# A minibinder against phage regulatory protein CII

The target was phage regulatory protein CII from Halomonas, possibly a single domain of it.

Target sequence: MDEFTGAIYDVAHEYGLKRLAPDLGVTEQTLRNKLNLNADHTLTLAQYYQMIRFTKDVRAVQPLLDEIGMQAIKVSRPDENQSLFDLILSHQAAFGGFAATVRKALADGKVDARERAELKQAMQAEINAVCDAMSALDEMSQPREVKR

Starting binder: MKKKKGIIFFTEEAKKLLKEMQKKMMKKNGPEYKKFQKLLRKFLKKDGPSKEEQKELLKAFIKYMLVSVKNAKKIIDLLDEIEAKEAK

All structures and effects on binding described here came from computation, and none was measured in an experiment.

## Helix 3 of the binder

The first design combined L57F and I76Q in helix 3 of the binder. L57 had rested against the target's L84 and I88, and I76 against its F98, L119, K120 and M123. The pair was predicted to bind worse than the starting binder and was dropped. No reliable model of the complex emerged. A polar amide probably suited the largely nonpolar surroundings of position 76 poorly, although the bulkier ring at 57 may also have contributed.

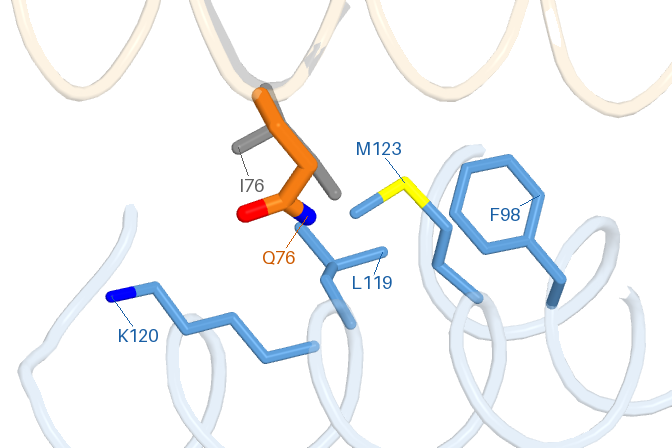
The binder's I76Q substitution, with the old side chain in gray, the new one in orange, and target residues F98, L119, K120 and M123 in blue. Here and below, any dashes link polar atoms that lie close in one sampled model; the discussion ignores those that don't recur across predictions.

M65Q changed a helix 3 methionine that had lain against the target's E126. This design, too, was predicted to bind worse, and its placement on the target was uncertain. Glutamine is about as long as methionine but much more polar, which suggested that the position needed a nonpolar side chain even beside a charged residue.

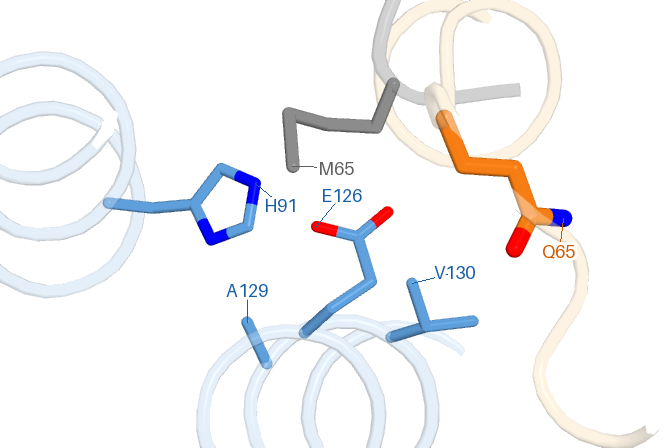
M65Q in the binder, with target residues H91, E126, A129 and V130.

One turn along, V69I added a carbon to a valine that had touched the target's E126 and I127. Predicted binding stayed about the same, so valine was retained. Isoleucine kept both contacts and also reached the target's V130. There appeared to be room for a slightly larger side chain, but little reward for filling it.

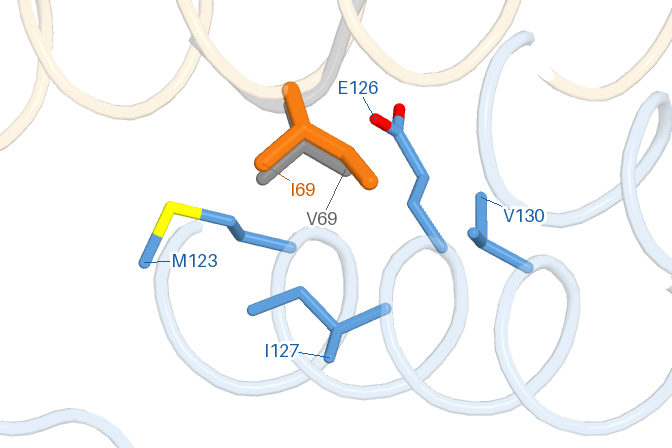
V69I, with the old binder laid onto the new pose, beside target residues M123, E126, I127 and V130.

The next design joined K15S in helix 1 to L57V, Y64H and V69M in helix 3. On the target, K15 had grazed L106 and G109, and Y64 had grazed Q92 and F95; L57 had packed against L84 and I88, and V69 against E126 and I127. The combination was predicted to bind worse. M69 added contacts with the target's M123 and V130, but V57 lost I88, H64 held no steady contact, and S15 only brushed L106. The binder's L44 and A72 also parted from the target's F85 and M123, respectively. These scattered losses may have outweighed the methionine's longer reach.

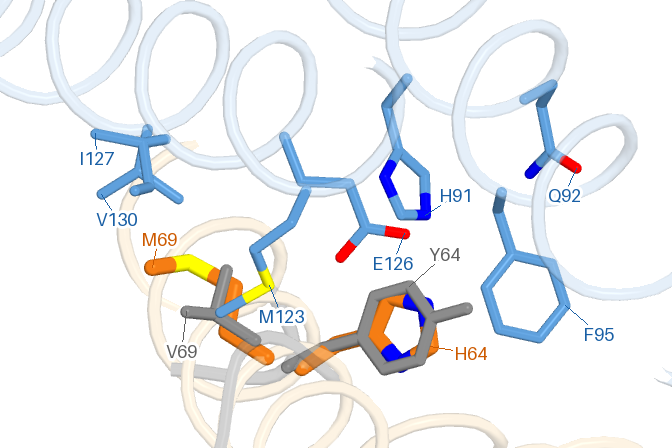
The binder's V69M and Y64H, with target residues including Q92, F95, M123, E126 and V130.

S68R replaced a helix 3 serine that had touched the target's F95 and hydrogen-bonded to its E126. It was predicted to bind better and became the best design so far. Arginine remained against F95, while the hydrogen bond disappeared, so the contacts alone did not explain the gain. A long, positively charged side chain may simply have suited a site between an aromatic ring and a carboxylate.

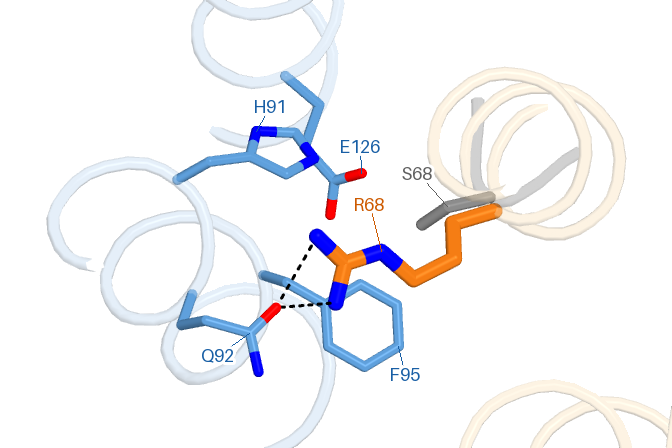
S68R in the binder, with target residues H91, Q92, F95 and E126.

## The wider helical face

With R68 carried forward, L18A in helix 1 was paired with K55Y in helix 3. L18 had contacted the target's L106, and K55 its L137, M140 and S141. The result was predicted to bind far worse, and no dependable bound structure was obtained. Alanine could have removed useful packing, or a rigid ring could have fitted badly where a flexible lysine had lain.

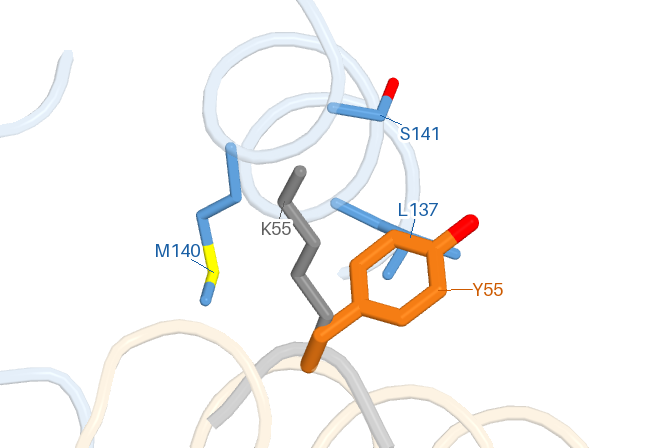
K55Y in the binder, beside target residues L137, M140 and S141.

Another design combined I7V in the binder's strand with Q54L, F61I and M65T in helix 3. In the best design so far, I7 had touched the target's K110 and D112, Q54 its L84 and M140, F61 its I88, and M65 its H91, A129 and V130. Binding was predicted to be far worse. The complex could not be modelled with confidence. Isoleucine and threonine, both shorter than the residues they replaced and branched near the backbone, may have left gaps along the helix, but no single substitution could be blamed.

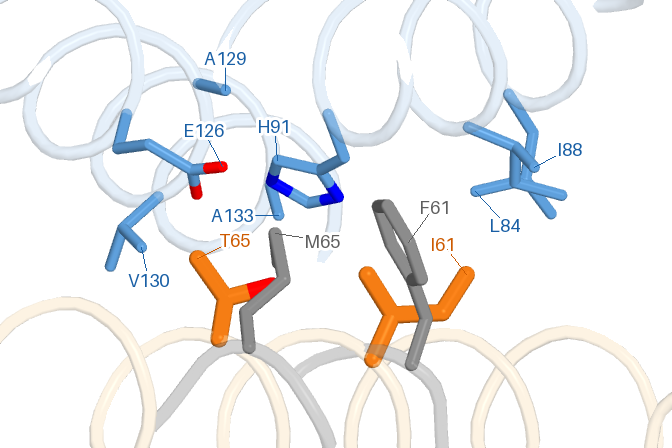
The binder's M65T and F61I, with target residues including I88, H91, A129, V130 and A133.

M25W in helix 1 came with K51I, M65H and I76Y in helix 3. M25 had lain on the target's F95 and F98, and K51 had touched its M140 and hydrogen-bonded to that residue's backbone. M65 had met the target's H91, A129 and V130, and I76 its F98, L119, K120 and M123. This design was predicted to bind worse. H65 and Y76 formed hydrogen bonds to the target's E126 and K120, respectively, but Y76 lost F98 and L119, W25 exchanged F95 for A99, and I51 scarcely reached M140. The binder's D80 also switched its salt bridge from the target's K120 to R116. The new hydrogen bonds apparently did not repay the lost packing.

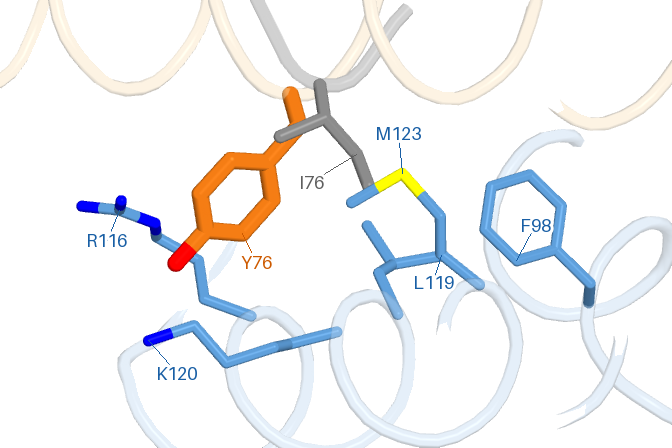
I76Y in the binder, with target residues F98, R116, L119, K120 and M123.

L58T, L79Y, D80A and E83D all fell in helix 3. L58 had nestled among the target's L84, A133, A136 and L137, while L79 had only skimmed its V111, R116 and L119. D80 and E83 had formed salt bridges with the target's K120 and R116, respectively. The design was predicted to bind far worse and gave no trustworthy pose. Plausible causes included a small polar residue in a nonpolar pocket, the removal of one acidic group and the shortened reach of another.

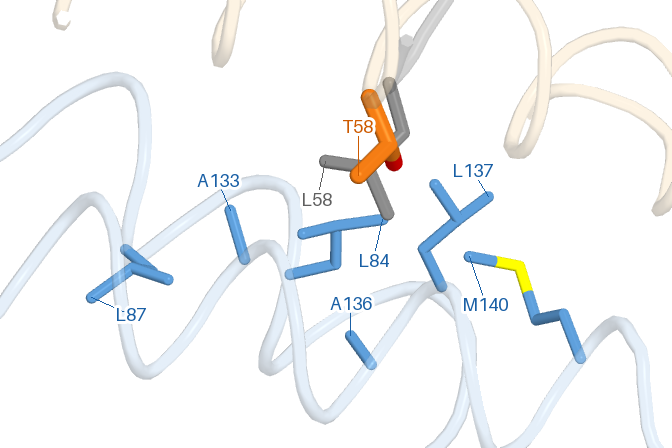
L58T in the binder, among target residues L84, L87, A133, A136, L137 and M140.

## The strand and its loop, alongside the helices

F10H altered the loop just after the binder's strand. F10 had packed against the target's A105, G109, K110 and V111, with a hydrogen bond between its backbone and that of G109. With this substitution alone, the binder was predicted to bind far worse. Histidine made no lasting contact, and the binder's I7 lost its hold on the target's K110 and D112. The nonpolar phenyl ring therefore seemed to anchor the neighbouring strand as well as its own loop.

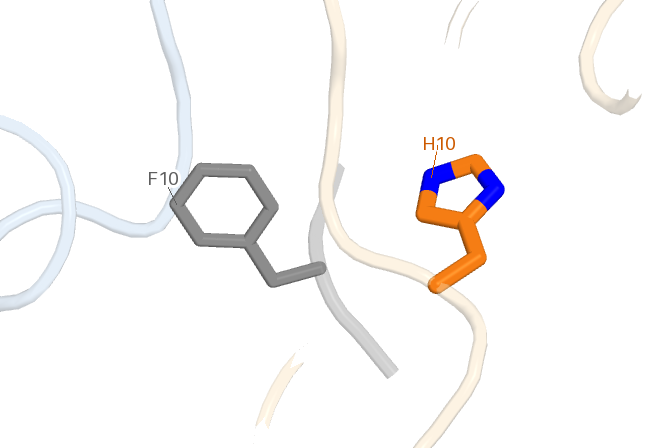
F10H, with the old binder laid onto the new pose and no target residue near enough to be drawn.

I8V in the strand was tried with Q22W in helix 1. I8 had touched the target's V111 and R116 and shared a backbone hydrogen bond with V111; Q22 had touched the target's V102 and L106. Predicted binding was essentially unchanged, and neither substitution was kept. V8 preserved the hydrogen bond but lost the packing, whereas W22 added contact with the target's R103 and a hydrogen bond to the backbone of its A99. A loss and a gain may have cancelled.

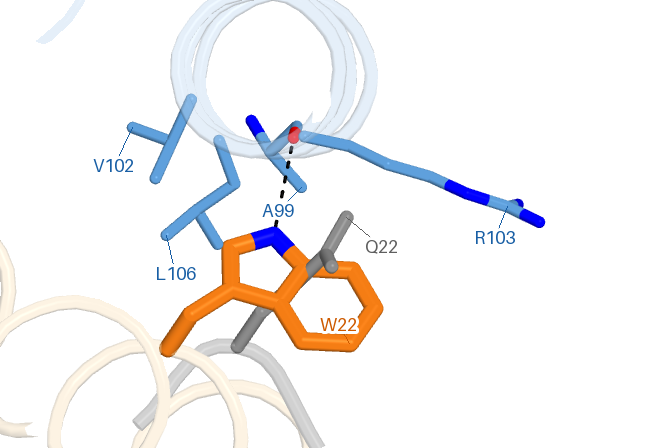
Q22W in the binder, with target residues A99, V102, R103 and L106.

F9Y changed a strand residue that had leaned on the target's K110, and L58K changed the helix 3 leucine surrounded by the target's L84, A133, A136 and L137. Together they gave a design predicted to bind far worse. Y9 still met K110, but K58 retained only L137. A charge in the nonpolar pocket was the likelier cause, although it was not tested alone.

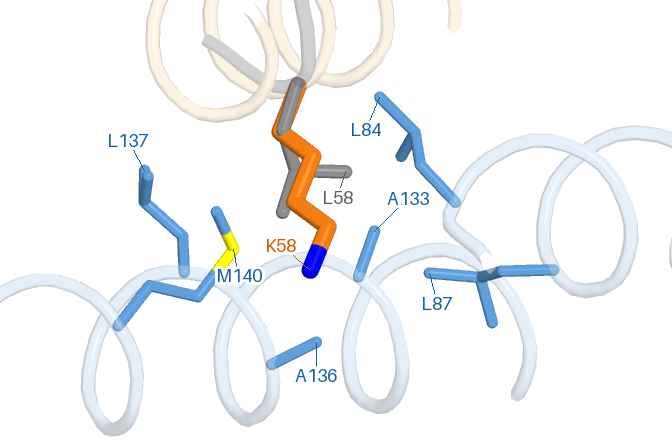
L58K in the binder, among target residues L84, L87, A133, A136, L137 and M140.

I7T placed a hydroxyl group in the strand, where isoleucine had contacted the target's K110 and D112. The design was predicted to bind about equally well and was not adopted. Threonine made the same contacts, probably because it shares isoleucine's strand-friendly branching and its charged neighbours demanded little hydrophobic surface.

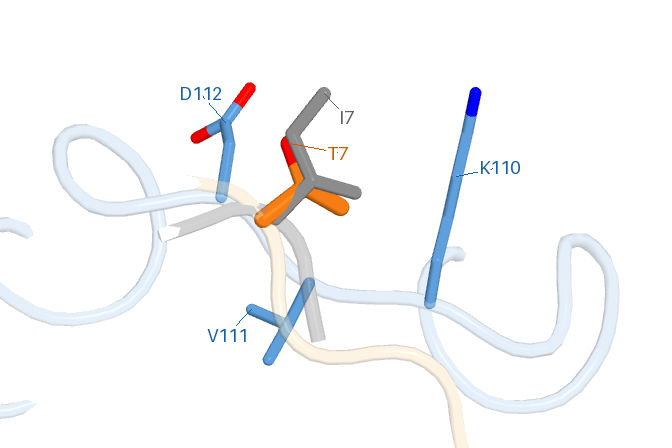
I7T in the binder, beside target residues K110, V111 and D112.

F9N and F10Y changed adjacent rings at the end of the strand. F9 had rested on the target's K110, and F10 against its A105, G109, K110 and V111. The prediction was for far worse binding. N9 hardly reached K110. Y10 lost A105 and V111 and traded the hydrogen bond to G109 for one to the K110 backbone, while the binder's I8 stopped packing on V111. As with histidine, a polar group on the ring at position 10 seemed unwelcome, though N9 may have shared the blame.

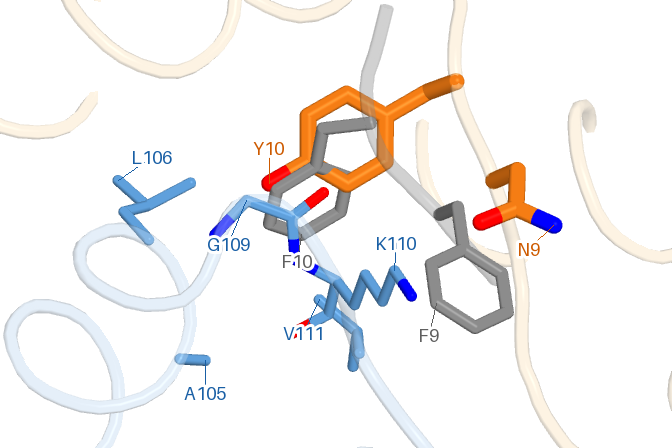
The binder's F10Y and F9N, with target residues A105, L106, G109, K110 and V111.

I7H and F10K, in the strand and loop, were combined with K55N and R68M in helix 3. I7 had touched the target's K110 and D112, F10 the site around its A105 and V111, K55 its L137, M140 and S141, and R68 its F95. This design was predicted to bind far worse, with no convincing bound arrangement. Losing F10 could have been enough, and the design also gave up the previously helpful arginine.

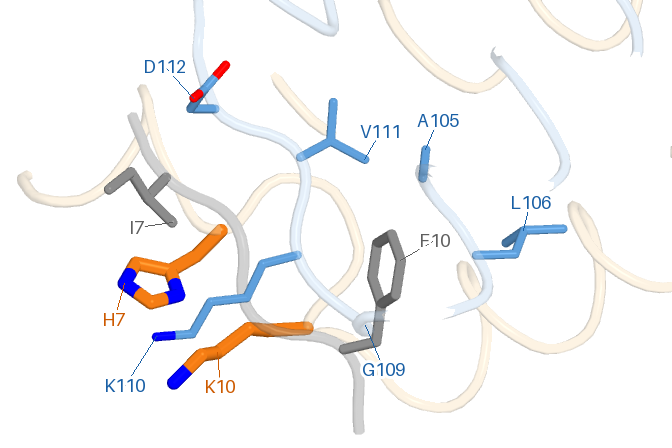
The binder's F10K and I7H, with target residues including A105, G109, K110, V111 and D112.

In helix 3, V69K replaced the valine beside the target's E126 and I127, and E83Q neutralised the salt-bridge partner of its R116. The pair was predicted to bind far worse, and the new contacts could not be established. Despite the nearby glutamate, lysine may have been costly to bury against I127, and glutamine could not supply the lost charge pairing.

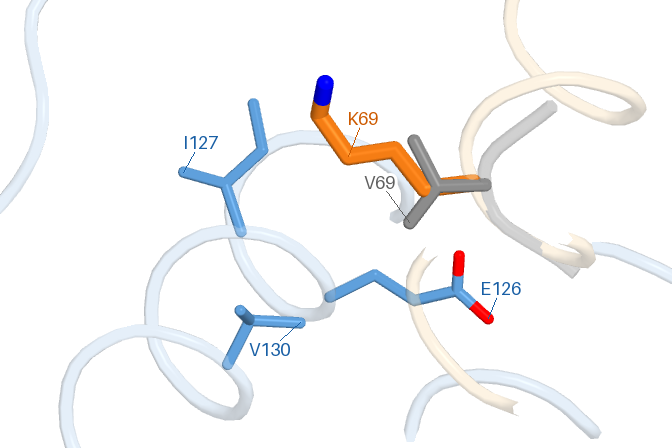
V69K in the binder, beside target residues E126, I127 and V130.

## The rim and centre of the interface

G6E and I7T, at the start of the strand, were combined with Q22Y in helix 1 and K51R in helix 3. The backbone of G6 had hydrogen-bonded to the target's R116. I7 had touched the target's K110 and D112, Q22 its V102 and L106, and K51 its M140, including a hydrogen bond to the backbone. Predicted to bind better, this became the best design so far, and all four substitutions were carried forward.

E6 made a backbone-to-backbone hydrogen bond with the target's A113, and T7 stayed on its K110. Y22 spread across the target's A99, V102, R103 and L106. R51 bonded to the backbones of the target's E139 and M140, although it approached the like charge of R144. Broader packing and new hydrogen bonds may both have helped, but only I7T had been tried alone, with little effect.

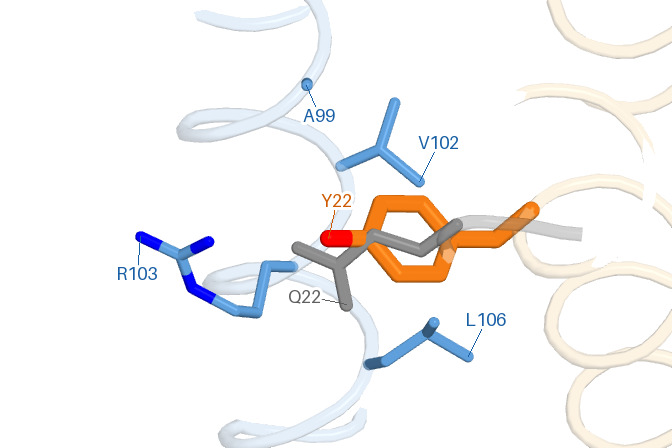
Q22Y in the binder, with target residues A99, V102, R103 and L106.

K5V, in the loop before the strand, was paired with A72M in helix 3. K5 had hydrogen-bonded through its backbone to the target's R116, and A72 had touched only the target's F98. The design was predicted to bind better, and both substitutions were kept. V5 preserved the backbone bond, while M72 reached the target's F95, F98, M123 and E126. Methionine probably filled space that alanine had left between two target helices, though a contribution from V5 could not be excluded.

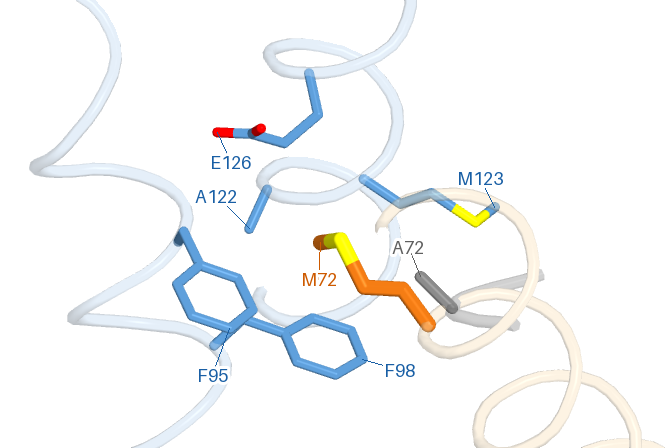
A72M in the binder, among target residues F95, F98, A122, M123 and E126.

K15L in helix 1 accompanied Q54K in helix 3. K15 had touched the target's L106 and hydrogen-bonded to its backbone; Q54 had hydrogen-bonded to the target's N81 and lain against its L84 and M140. Predicted binding hardly moved, so neither was retained. L15 lost the hydrogen bond but added contact with the target's G109, and K54 kept N81 and M140 while losing L84. These exchanges appeared roughly to balance.

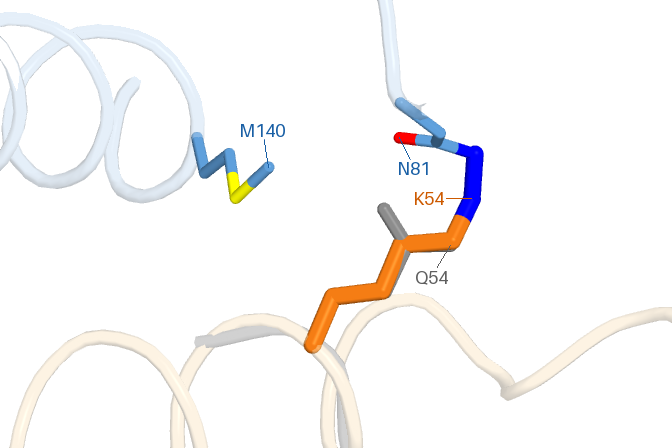
Q54K, with the old binder laid onto the new pose, beside target residues N81 and M140.

## The interface as a whole

The best design overall carried K5V, G6E, I7T, Q22Y, K51R, S68R and A72M. It was predicted to bind far better than the starting binder, and its interface was modelled with confidence.

Final binder: MKKKVETIFFTEEAKKLLKEMYKKMMKKNGPEYKKFQKLLRKFLKKDGPSREEQKELLKAFIKYMLVRVKNMKKIIDLLDEIEAKEAK

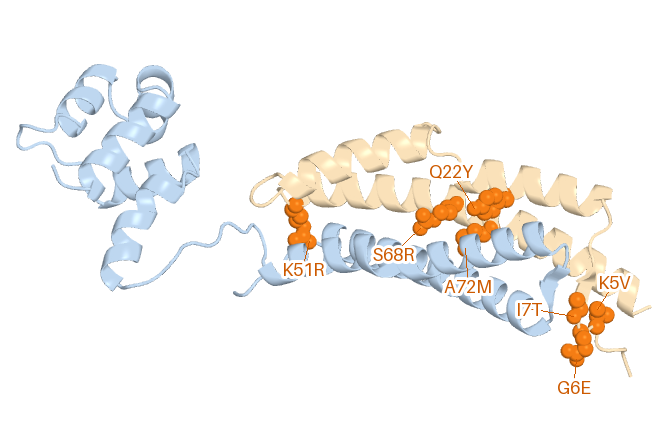
The final complex, with the target in pale blue, the binder in pale orange and the side chains that differ from the start as orange spheres.

The predictions favored a nonpolar stripe along binder helix 3, formed by L58, F61, M65, V69, M72 and I76. L58 occupied the pocket between the target's L84 and L137, while M72 and I76 covered its F98 and M123. Position 69 accepted valine or isoleucine. Every design with a polar or charged replacement at 58, 65, 69 or 76 was predicted to bind worse, although only M65Q was tested alone.

Beside the target's strand, the predictions favored phenylalanine at binder position 10 and backbone pairing between binder I8 and target V111. Histidine, tyrosine and lysine at 10 all appeared in designs with large predicted losses, whereas position 7 tolerated threonine.

Around this core, the favored design placed arginine at 68, which in the final model lay on the target's F95 and formed a salt bridge with its E126. It kept acidic residues at 80 and 83 opposite the target's K120 and R116. With less certain individual benefit, it used tyrosine at 22 to cover a target helix and arginine at 51 to reach the target's backbone. Overall, the predictions favored filling open space and pairing charges at the margins, while avoiding any trade of buried nonpolar packing for new polar contacts.